Side-chain choices in a minibinder for a ClbS/DfsB family protein

How can a small protein cover a patch of methionine, valine and tryptophan while also satisfying the charged side chains and exposed backbone around it? Nonpolar surfaces gain from excluding water, but polar groups need a new partner when their water is taken away. That was the problem posed by our target, a ClbS/DfsB family four-helix bundle protein from a Chloroflexota bacterium.

The target had this sequence: MTNRASTLDEMAEAKASLDERLNRIDEAHGSWEGAIGEWSVAQMLQHMHGWLTEMTTAVERMSAGQRPTPEGVDYSDPEDWNPGFVAERGDQSYEEARAAFDDGHEQFAAAVSAVDPGRFGEGKTINRMVEGVVTHHYVEHSEDLDSFLGGDH

The starting binder, 65 residues long, had this one: MRDTVSPFELFIKVFSWAVKKAIEAAGGRYDDDAWDYAFNPDNPEVKAFAARVEAEMSRKRRARR

Predicted complex (target, then binder):
């Protein structure tokens, strides 16, 4: 089922699963440089928050009948955006980055919840955005967290 | 180590491309049907573009191994 209510439930389930990993990380481990490739877990969360913020704007603009992205904005090389998301957020503690990411998730969920129910369905743009932004992205980083938590530190 | 390309990165690349195509088709305005079609995997242009991007991402991952 791909209606609005089930889509919101799927988002909540993906967040809860990610939270299960994040809740096992204390401040020292959350600030460990290089835990996730070149990032700390805090920086990974800043990167995820950046994409949530960008995609929240896209959903809100689509809901208002507007172009999903501002003119001149191009995500064809998403790797070029990631350093900016991290740099913009600065030198946050893990606790601060986690709180900001949690808020970013709630803002995106709120934007999705405001989309007209008739715009949801198999193959619909909003469903595919939720799938990419939340479902796939959170699973990918949950796997990164599992690897970090399973290693010696 | 993941054996497949990042579904998130693939989504972002395809979304970025689809926005451009939908704007070109609709003369710069948002139109729900045009946007849903422009991003729909049943759209041959979307399918072809997504396949090209996925293949390129796969080649880059193999080269890094």
């Amino acid at each position: 089922m791909t209606n609005r209510a089930s889509t919101l439930d799927e988002m909540a389930e993906a967040k809860a699963s990610l939270d299960e990993r994040l809740n096992r990380i204390d401040e020292a481990h959350g600030s460990w440089e290089g835990a996730i490739g070149e990032w700390s877990v805090a920086q990974m969360l800043q990167h995820m928050h950046g994409w949530l913020t960008e995609m929240t704007t896209a959903v809100e603009r689509m809901s208002a009948g507007q172009r999903p992205t501002p003119e001149g904005v191009d995500y064809s090389d998403p790797e070029d955006w990631n350093p900016g998301f991290v740099a913009e957020r600065g030198d946050q503690s893990y606790e601060e980055a986690r709180a900001a990411f949690d808020d970013g998730h709630e803002q995106f969920a709120a934007a999705v919840s405001a989309v007209d129910p008739g715009r949801f369905g198999e193959g619909k743009t909003i469903n595919r955005m939720v799938e990419g932004v939340v479902t796939h992205h959170y699973v990918e980083h949950s796997e990164d967290l599992d690897s970090f938590l399973g290693g010696d530190h | 180590m993941r054996d497949t390309v990042s579904p998130f990165e693939l989504f972002i690349k395809v979304f970025s491309w689809a926005v451009k195509k939908a704007i070109e088709a609709a003369g710069g305005r948002y139109d729900d049907d045009a946007w849903d079609y422009a991003f729909n995997p049943d759209n041959p242009e979307v399918k072809a573009f997504a396949a090209r991007v996925e293949a390129e991402m796969s080649r880059k991952r193999r080269a890094r191994r």

Every structure and binding outcome described here came from computational prediction, and none was measured. Each candidate carried one or two swaps and was compared with the best design up to that point, which we will call the parent sequence. Swaps were always made in the binder.

The first candidate had tyrosine in place of Asn40, a loop residue that only grazed the target's Gly123 and Arg128. Predicted affinity fell steeply. The binder could no longer be placed reliably on the target, so there were no new contacts to interpret. Perhaps the loop had no room for a large ring.

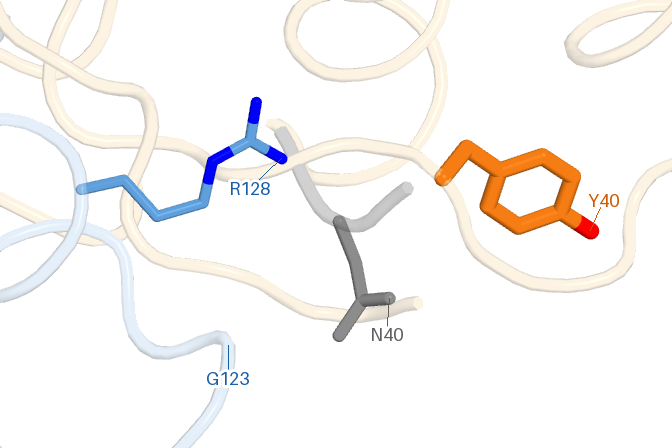
Tyrosine in place of Asn40, laid onto the parent's pose near target Gly123 and Arg128, with the old side chain gray, the new one orange and target residues blue. These views use one predicted model apiece and draw its polar contacts as dashes; the text counts only contacts that most of the models share.

Next came tryptophan in place of Arg2, which formed a salt bridge from the binder's opening loop to the target's Asp144. The swap was predicted to be tolerated, without benefit, and the parent sequence stayed. The tryptophan found no lasting partner, suggesting that this peripheral salt bridge had been worth little.

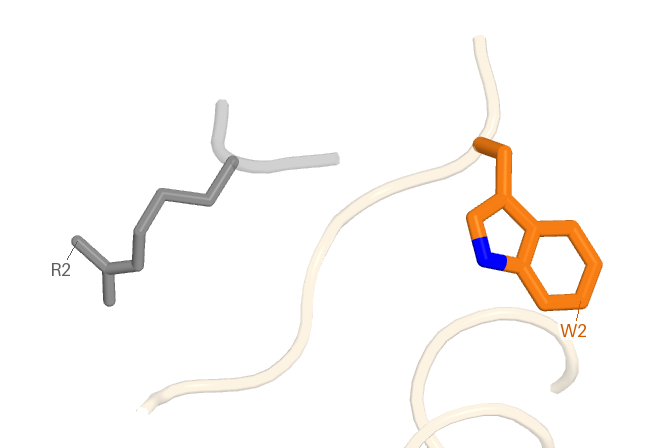
Tryptophan in place of Arg2, with the old binder laid onto the new pose and no target residue near enough to draw.

The third candidate combined isoleucine in place of Phe15 with aspartate in place of Pro41. The phenylalanine, on the first helix, lay against target Met55, Thr69 and Met129, and the loop proline against target Arg128. The calculation strongly disfavored the pair and gave no trustworthy bound arrangement. Losing a broad ring between the methionines was a plausible cause, but the two effects could not be separated.

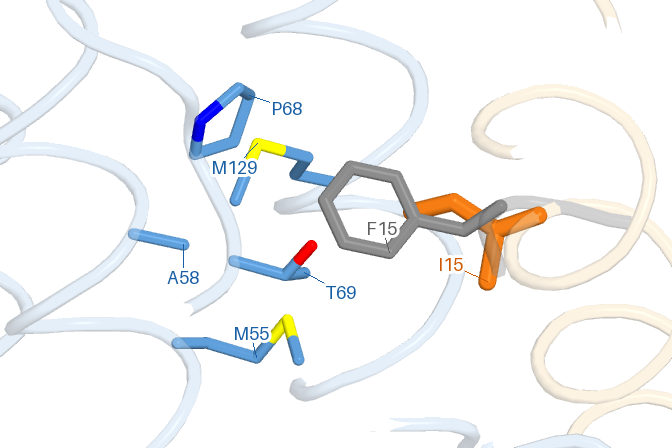
Isoleucine in place of Phe15, with target Met55, Pro68, Thr69 and Met129.

Valine in place of Phe8 was then paired with phenylalanine in place of Asp32. The old ring, on the first helix, met target Trp51, Gly132, Val133 and His137, while the aspartate, on the second, formed a salt bridge with target Arg119. Predicted affinity held level, and neither swap was kept. Valine reached only His137, whereas the new phenylalanine touched target Met62, Val115 and Arg119. Packing gained at one site may have offset packing lost at the other.

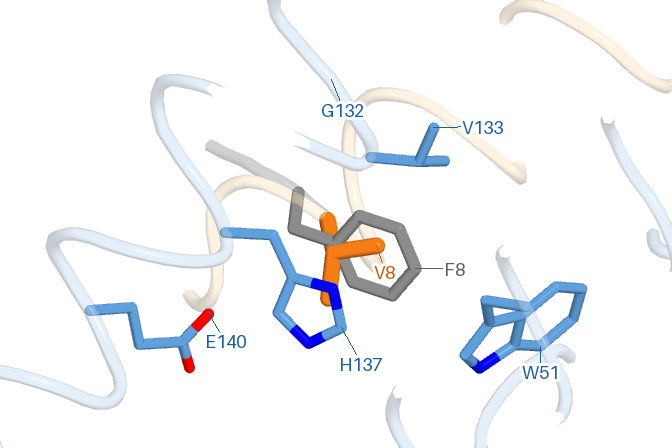
Valine in place of Phe8, with target Trp51, Gly132, Val133 and His137.

Another candidate put asparagine in place of Glu9, a first-helix residue resting on the target's Pro78, near the like charge of its Glu79. The calculation was indifferent, so the glutamate remained. Asparagine kept the proline contact and hydrogen-bonded to Glu79. Water may already have screened the repulsion, leaving little to gain.

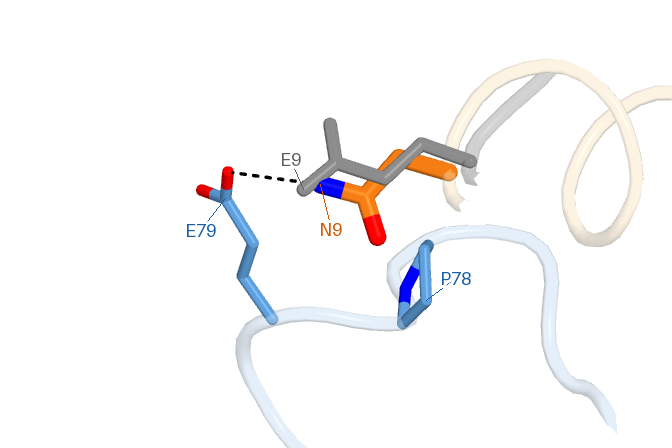
Asparagine in place of Glu9, beside target Pro78 and Glu79.

One helical turn along came leucine in place of Lys13, which touched target Pro78 and hydrogen-bonded to the backbone of target Ser76. This was predicted to be tolerated but no better, and it was set aside. Leucine lay against both residues, apparently a fair exchange for the hydrogen bond.

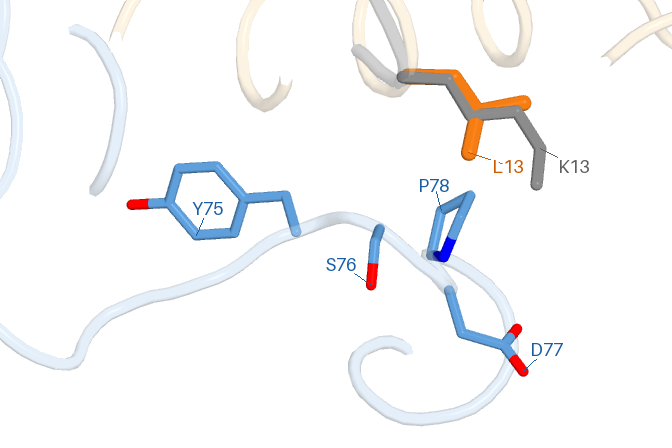
Leucine in place of Lys13, along target residues Tyr75 to Pro78.

The seventh candidate had lysine in place of Pro7, at the start of the first helix against the target's His136. Predicted affinity rose, and this became the parent sequence. Lysine preserved that contact, its backbone hydrogen-bonded to target Glu140, and binder Arg2 also engaged that glutamate. Proline has no amide hydrogen to donate, so the gain may have owed more to the freed backbone than to lysine's charge.

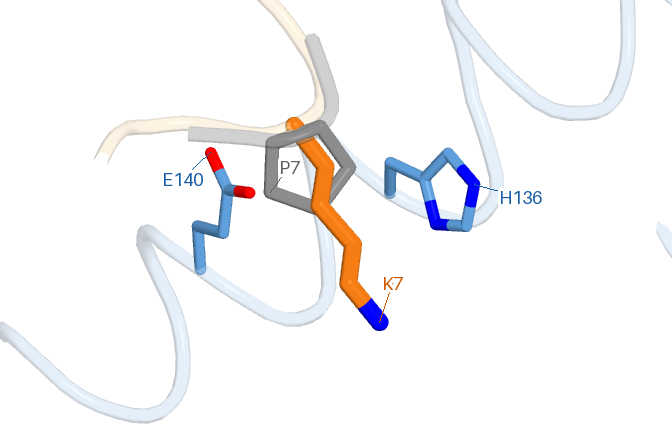
Lysine in place of Pro7, with target His136 and Glu140.

Tyrosine in place of Phe11 arrived together with glutamine in place of Ile12, both on the first helix. The phenylalanine had contacted target Met55, Met129, Gly132 and Val133, and the isoleucine target Trp51, Met55, Tyr75 and Pro78. The combination was predicted to be damaging and was dropped. Neither new residue reached Met55, and tyrosine traded Val133 for target Arg128. Added polarity probably suited this greasy patch poorly, though neither swap could be blamed alone.

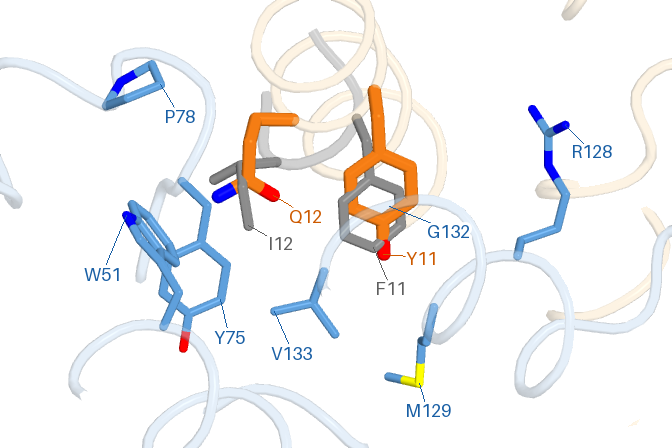
Tyrosine in place of Phe11 and glutamine in place of Ile12, with target Trp51, Tyr75, Arg128, Met129 and Val133.

The next candidate carried asparagine in place of Ser16 and proline in place of Asp32. From the first helix, the serine hydrogen-bonded to the target's Asp74 and the backbone of its Tyr75 and Ser76; the aspartate paired with target Arg119. The calculation favored this candidate, and both swaps entered the parent sequence. Asparagine bonded to the same residues, now reaching the side chain of Ser76. Proline scarcely met Arg119, but binder Asp36 switched its salt bridge there from target Lys124. Either a better polar fit or a more rigid start to the second helix could have contributed.

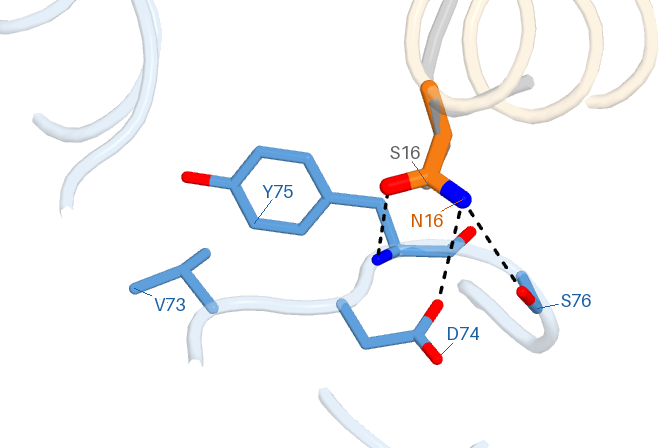
Asparagine in place of Ser16, with target Asp74, Tyr75 and Ser76.

Then came valine in place of Ser6, with tyrosine in place of Phe8. The loop serine hydrogen-bonded to target Glu140, and the phenylalanine sat among target Trp51, Val133 and His137. Predicted affinity fell, leaving the parent sequence unchanged. Valine merely brushed Glu140, while tyrosine left Val133, touched target His47 and hydrogen-bonded to target Asn82. The cost could have come from the missing serine bond, the shifted ring, or both.

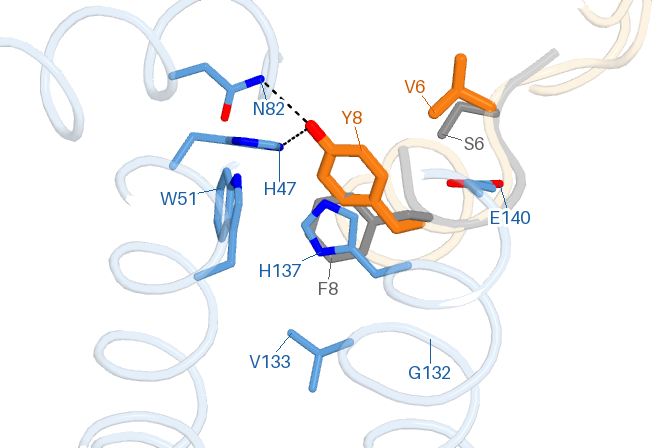
Valine in place of Ser6 and tyrosine in place of Phe8, with target His47, Trp51, Asn82, His137 and Glu140.

Glutamine in place of Pro41 altered the loop where it leaned on the target's Arg128. Predicted affinity hardly moved, and proline was retained. Glutamine hydrogen-bonded to the arginine, so this position seemed able to exchange packing for a neutral polar contact.

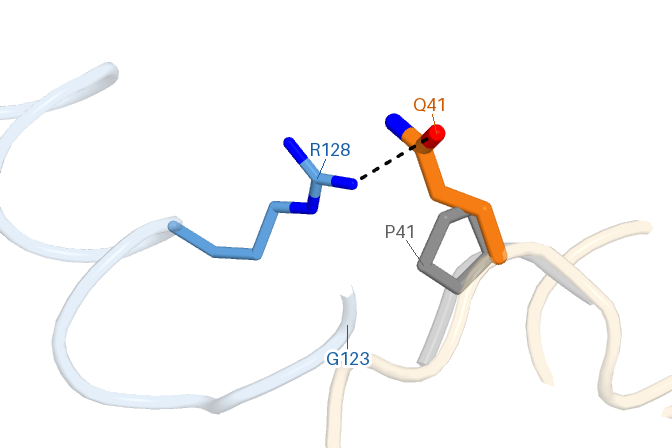
Glutamine in place of Pro41, near target Gly123 and Arg128.

The twelfth candidate joined serine in place of Phe8 to isoleucine in place of Tyr30. The phenylalanine occupied its site by target Trp51, Val133 and His137. The tyrosine, in the loop between the helices, covered target Met62 and Gly65 through Pro68 and hydrogen-bonded to target Arg119. The pair was disfavored by the calculation and went no further. Serine kept His137 and added a side-chain bond to target Glu140, while isoleucine touched only Gln66. The new bond presumably could not repay the lost packing.

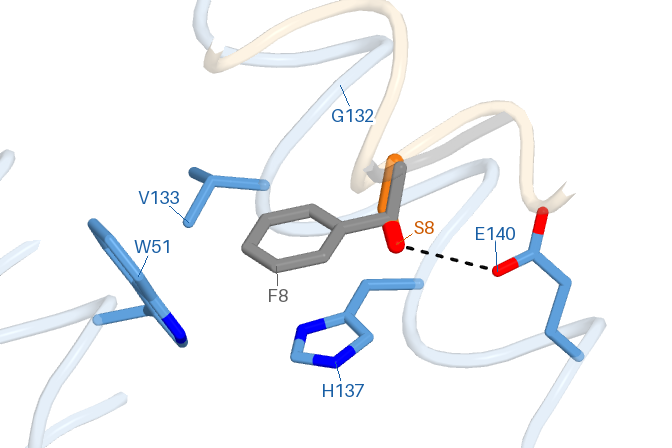
Serine in place of Phe8, with target Trp51, Val133, His137 and Glu140.

Tyrosine in place of Phe8 was also tried alone, adding just a hydroxyl to the ring that met target Trp51, Val133 and His137. It was predicted to be damaging, and phenylalanine stayed. Only the His137 contact survived, and the backbone bond to target Glu140 disappeared. This swap therefore needed no help from valine at position 6 to do harm. Alongside the valine and serine results at position 8, it suggested a preference for a nonpolar occupant.

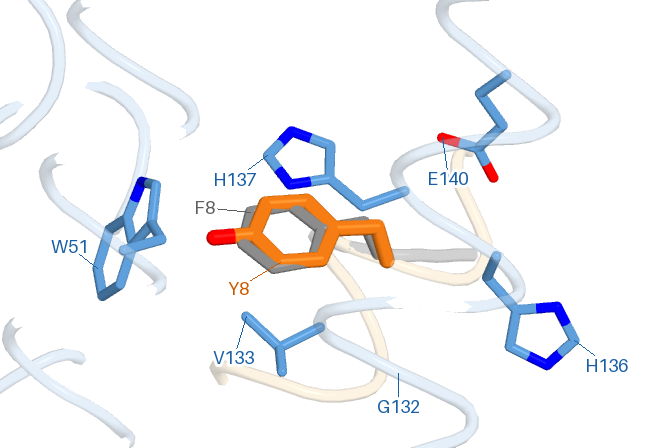
Tyrosine in place of Phe8, with target Trp51, Val133, His137 and Glu140.

Phenylalanine in place of Tyr30 made the opposite chemical change, removing the hydroxyl that bonded to target Arg119. The swap was predicted to be tolerated, with no advantage to carry forward. The ring lost target Met62 but still covered the target loop from Gly65 to Pro68, so the hydroxyl appeared dispensable.

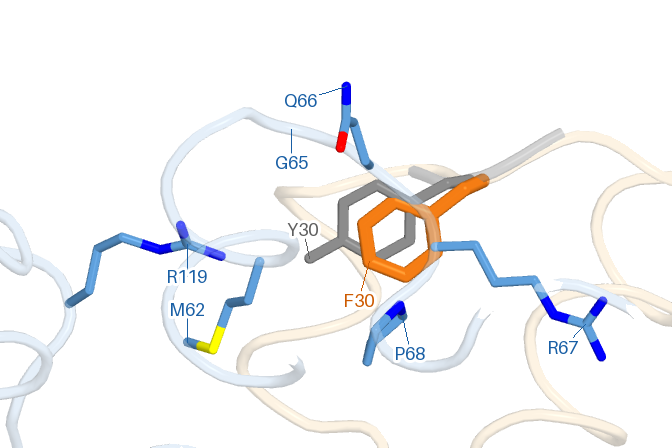
Phenylalanine in place of Tyr30, with target Met62, Gly65 through Pro68, and Arg119.

The following candidate had glutamine in place of Tyr30, the ring along that same target loop, and threonine in place of Asn40, which lightly touched target Gly123. The calculation rated it about equal to the parent sequence, which stood. Glutamine contacted only target Gly65, and threonine remained at the fringe. Binder Trp35 gained hydrogen bonds to the backbone of target Gly65 and Gln66, possibly compensating for the missing ring.

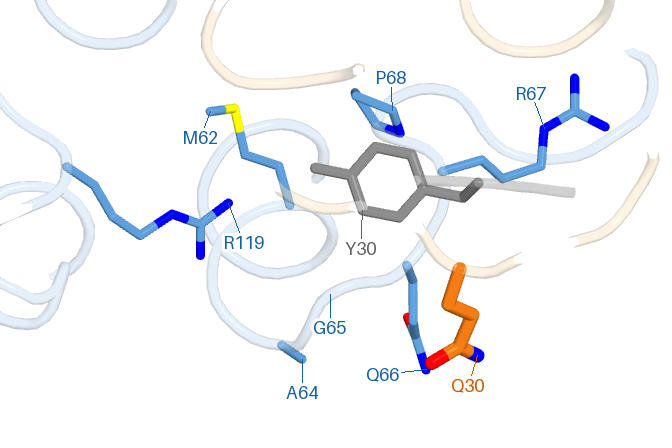
Glutamine in place of Tyr30, with target Met62, Gly65, Gln66 and Pro68.

Aspartate in place of Phe39 changed a second-helix residue lying across target Thr125 and Arg128. Predicted affinity fell, and the swap was discarded. Aspartate formed a salt bridge with Arg128, but the ring's packing was gone, as was the backbone bond from binder Trp35 to Thr125. An arginine offers a flat face and a hydrocarbon stem as well as a charge, and here covering it seemed more valuable than pairing with it.

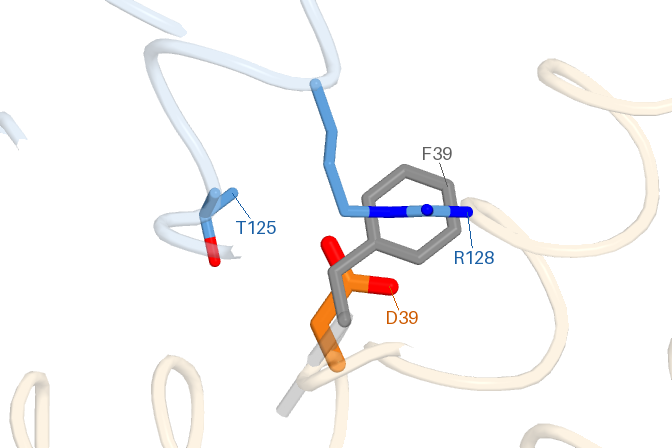
Aspartate in place of Phe39, beside target Thr125 and Arg128.

Another candidate combined aspartate in place of Phe11 with tyrosine in place of Phe39. The former ring contacted target Met55, Met129, Gly132 and Val133, and the latter target Thr125 and Arg128. Predicted affinity was essentially unchanged, and neither swap was adopted. Tyrosine preserved the aromatic packing, while aspartate kept Gly132 and hydrogen-bonded to target His136. The contacts did not explain how so much nonpolar packing could be lost without a net penalty.

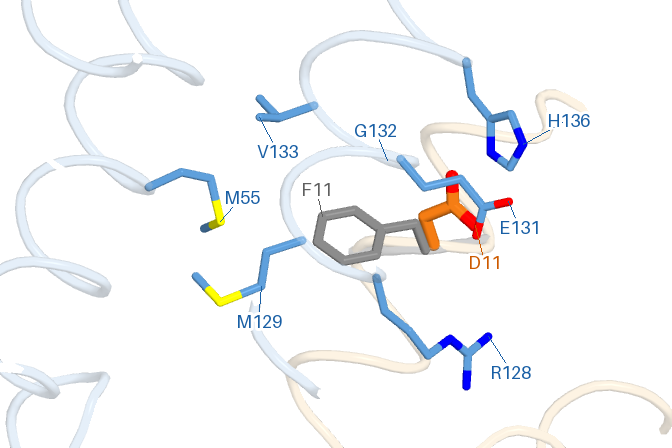
Aspartate in place of Phe11, with target Met55, Met129, Gly132, Val133 and His136.

Leucine in place of Trp35 shortened a second-helix side chain that spanned target Met62, Pro68 and Thr125. This was predicted to be advantageous, and it joined the parent sequence. Leucine itself touched only Thr125. Nearby, however, binder Asp33 gained a salt bridge and binder Pro32 a backbone hydrogen bond, both to target Arg119, and binder Asp36 settled against target Lys124. Removing the bulky indole may have let the helix seat better.

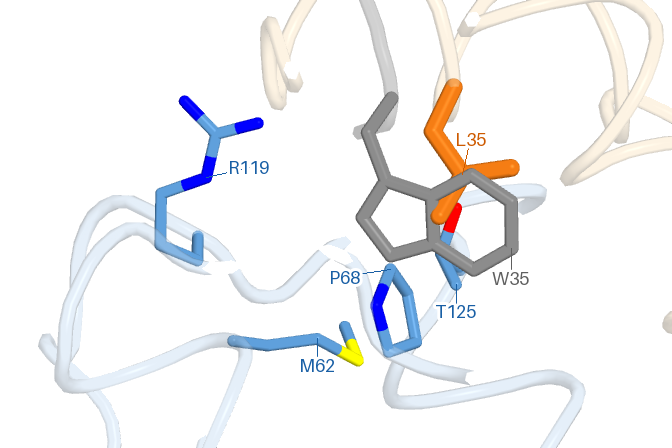
Leucine in place of Trp35, with target Met62, Pro68, Arg119 and Thr125.

Next door came tryptophan in place of Asp36, which formed salt bridges with target Arg119 and Lys124 and hydrogen-bonded to the side chain and backbone of target Thr125. The calculation heavily disfavored it, so aspartate stayed. Tryptophan lay against target Met62, Val115, Arg119 and Ile126 and held Thr125 through its own backbone, but the salt bridges were gone. Extra nonpolar contact apparently could not replace the carboxylate's network.

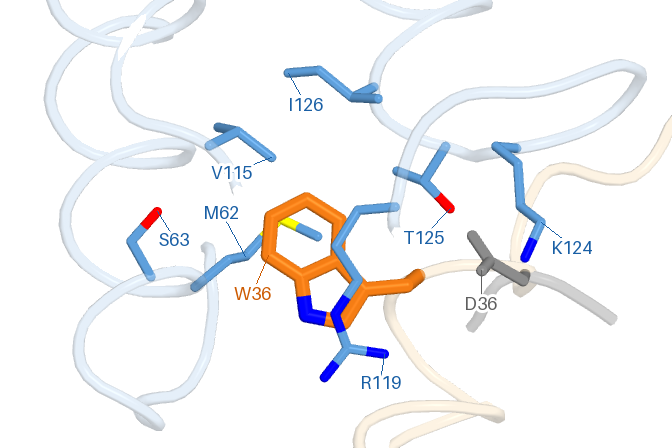
Tryptophan in place of Asp36, with target Met62, Val115, Arg119, Lys124, Thr125 and Ile126.

The best design overall thus had lysine in place of Pro7, asparagine in place of Ser16, proline in place of Asp32 and leucine in place of Trp35. The calculation favored it over the start by a wide margin, and its interface was predicted with confidence.

Its sequence was: MRDTVSKFELFIKVFNWAVKKAIEAAGGRYDPDALDYAFNPDNPEVKAFAARVEAEMSRKRRARR

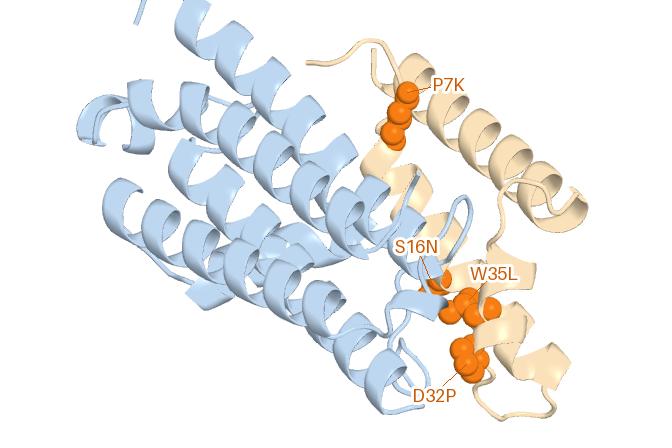
The whole final complex, with the target pale blue, the binder pale orange and the side chains that differ from the start as orange spheres.

So what did this target want from a binder? On the first helix, the predictions favored a nonpolar face, with binder Phe8, Phe11, Ile12 and Phe15 covering target Trp51, Met55, Val133 and Met129. The case was clearest at position 8. Positions 12 and 15 changed only in paired swaps, and position 11 accepted aspartate in one pairing. Around that face, the favored designs offered a backbone hydrogen bond from position 7 to target Glu140 and a small polar residue at 16 for target Asp74 through Ser76.

On the second helix, the predictions favored aspartate at 36 for target Arg119, Lys124 and Thr125, leucine over tryptophan at 35, and an aromatic ring at 39 against target Arg128. Proline at 32 and asparagine at 16 were favored together but never tried apart. Binder positions 2, 9, 13, 30 and 41 allowed some latitude. The choices to avoid, by these predictions, were proline at 7, a hydroxyl at 8, aspartate at 39 and, above all, tryptophan at 36 or tyrosine at 40.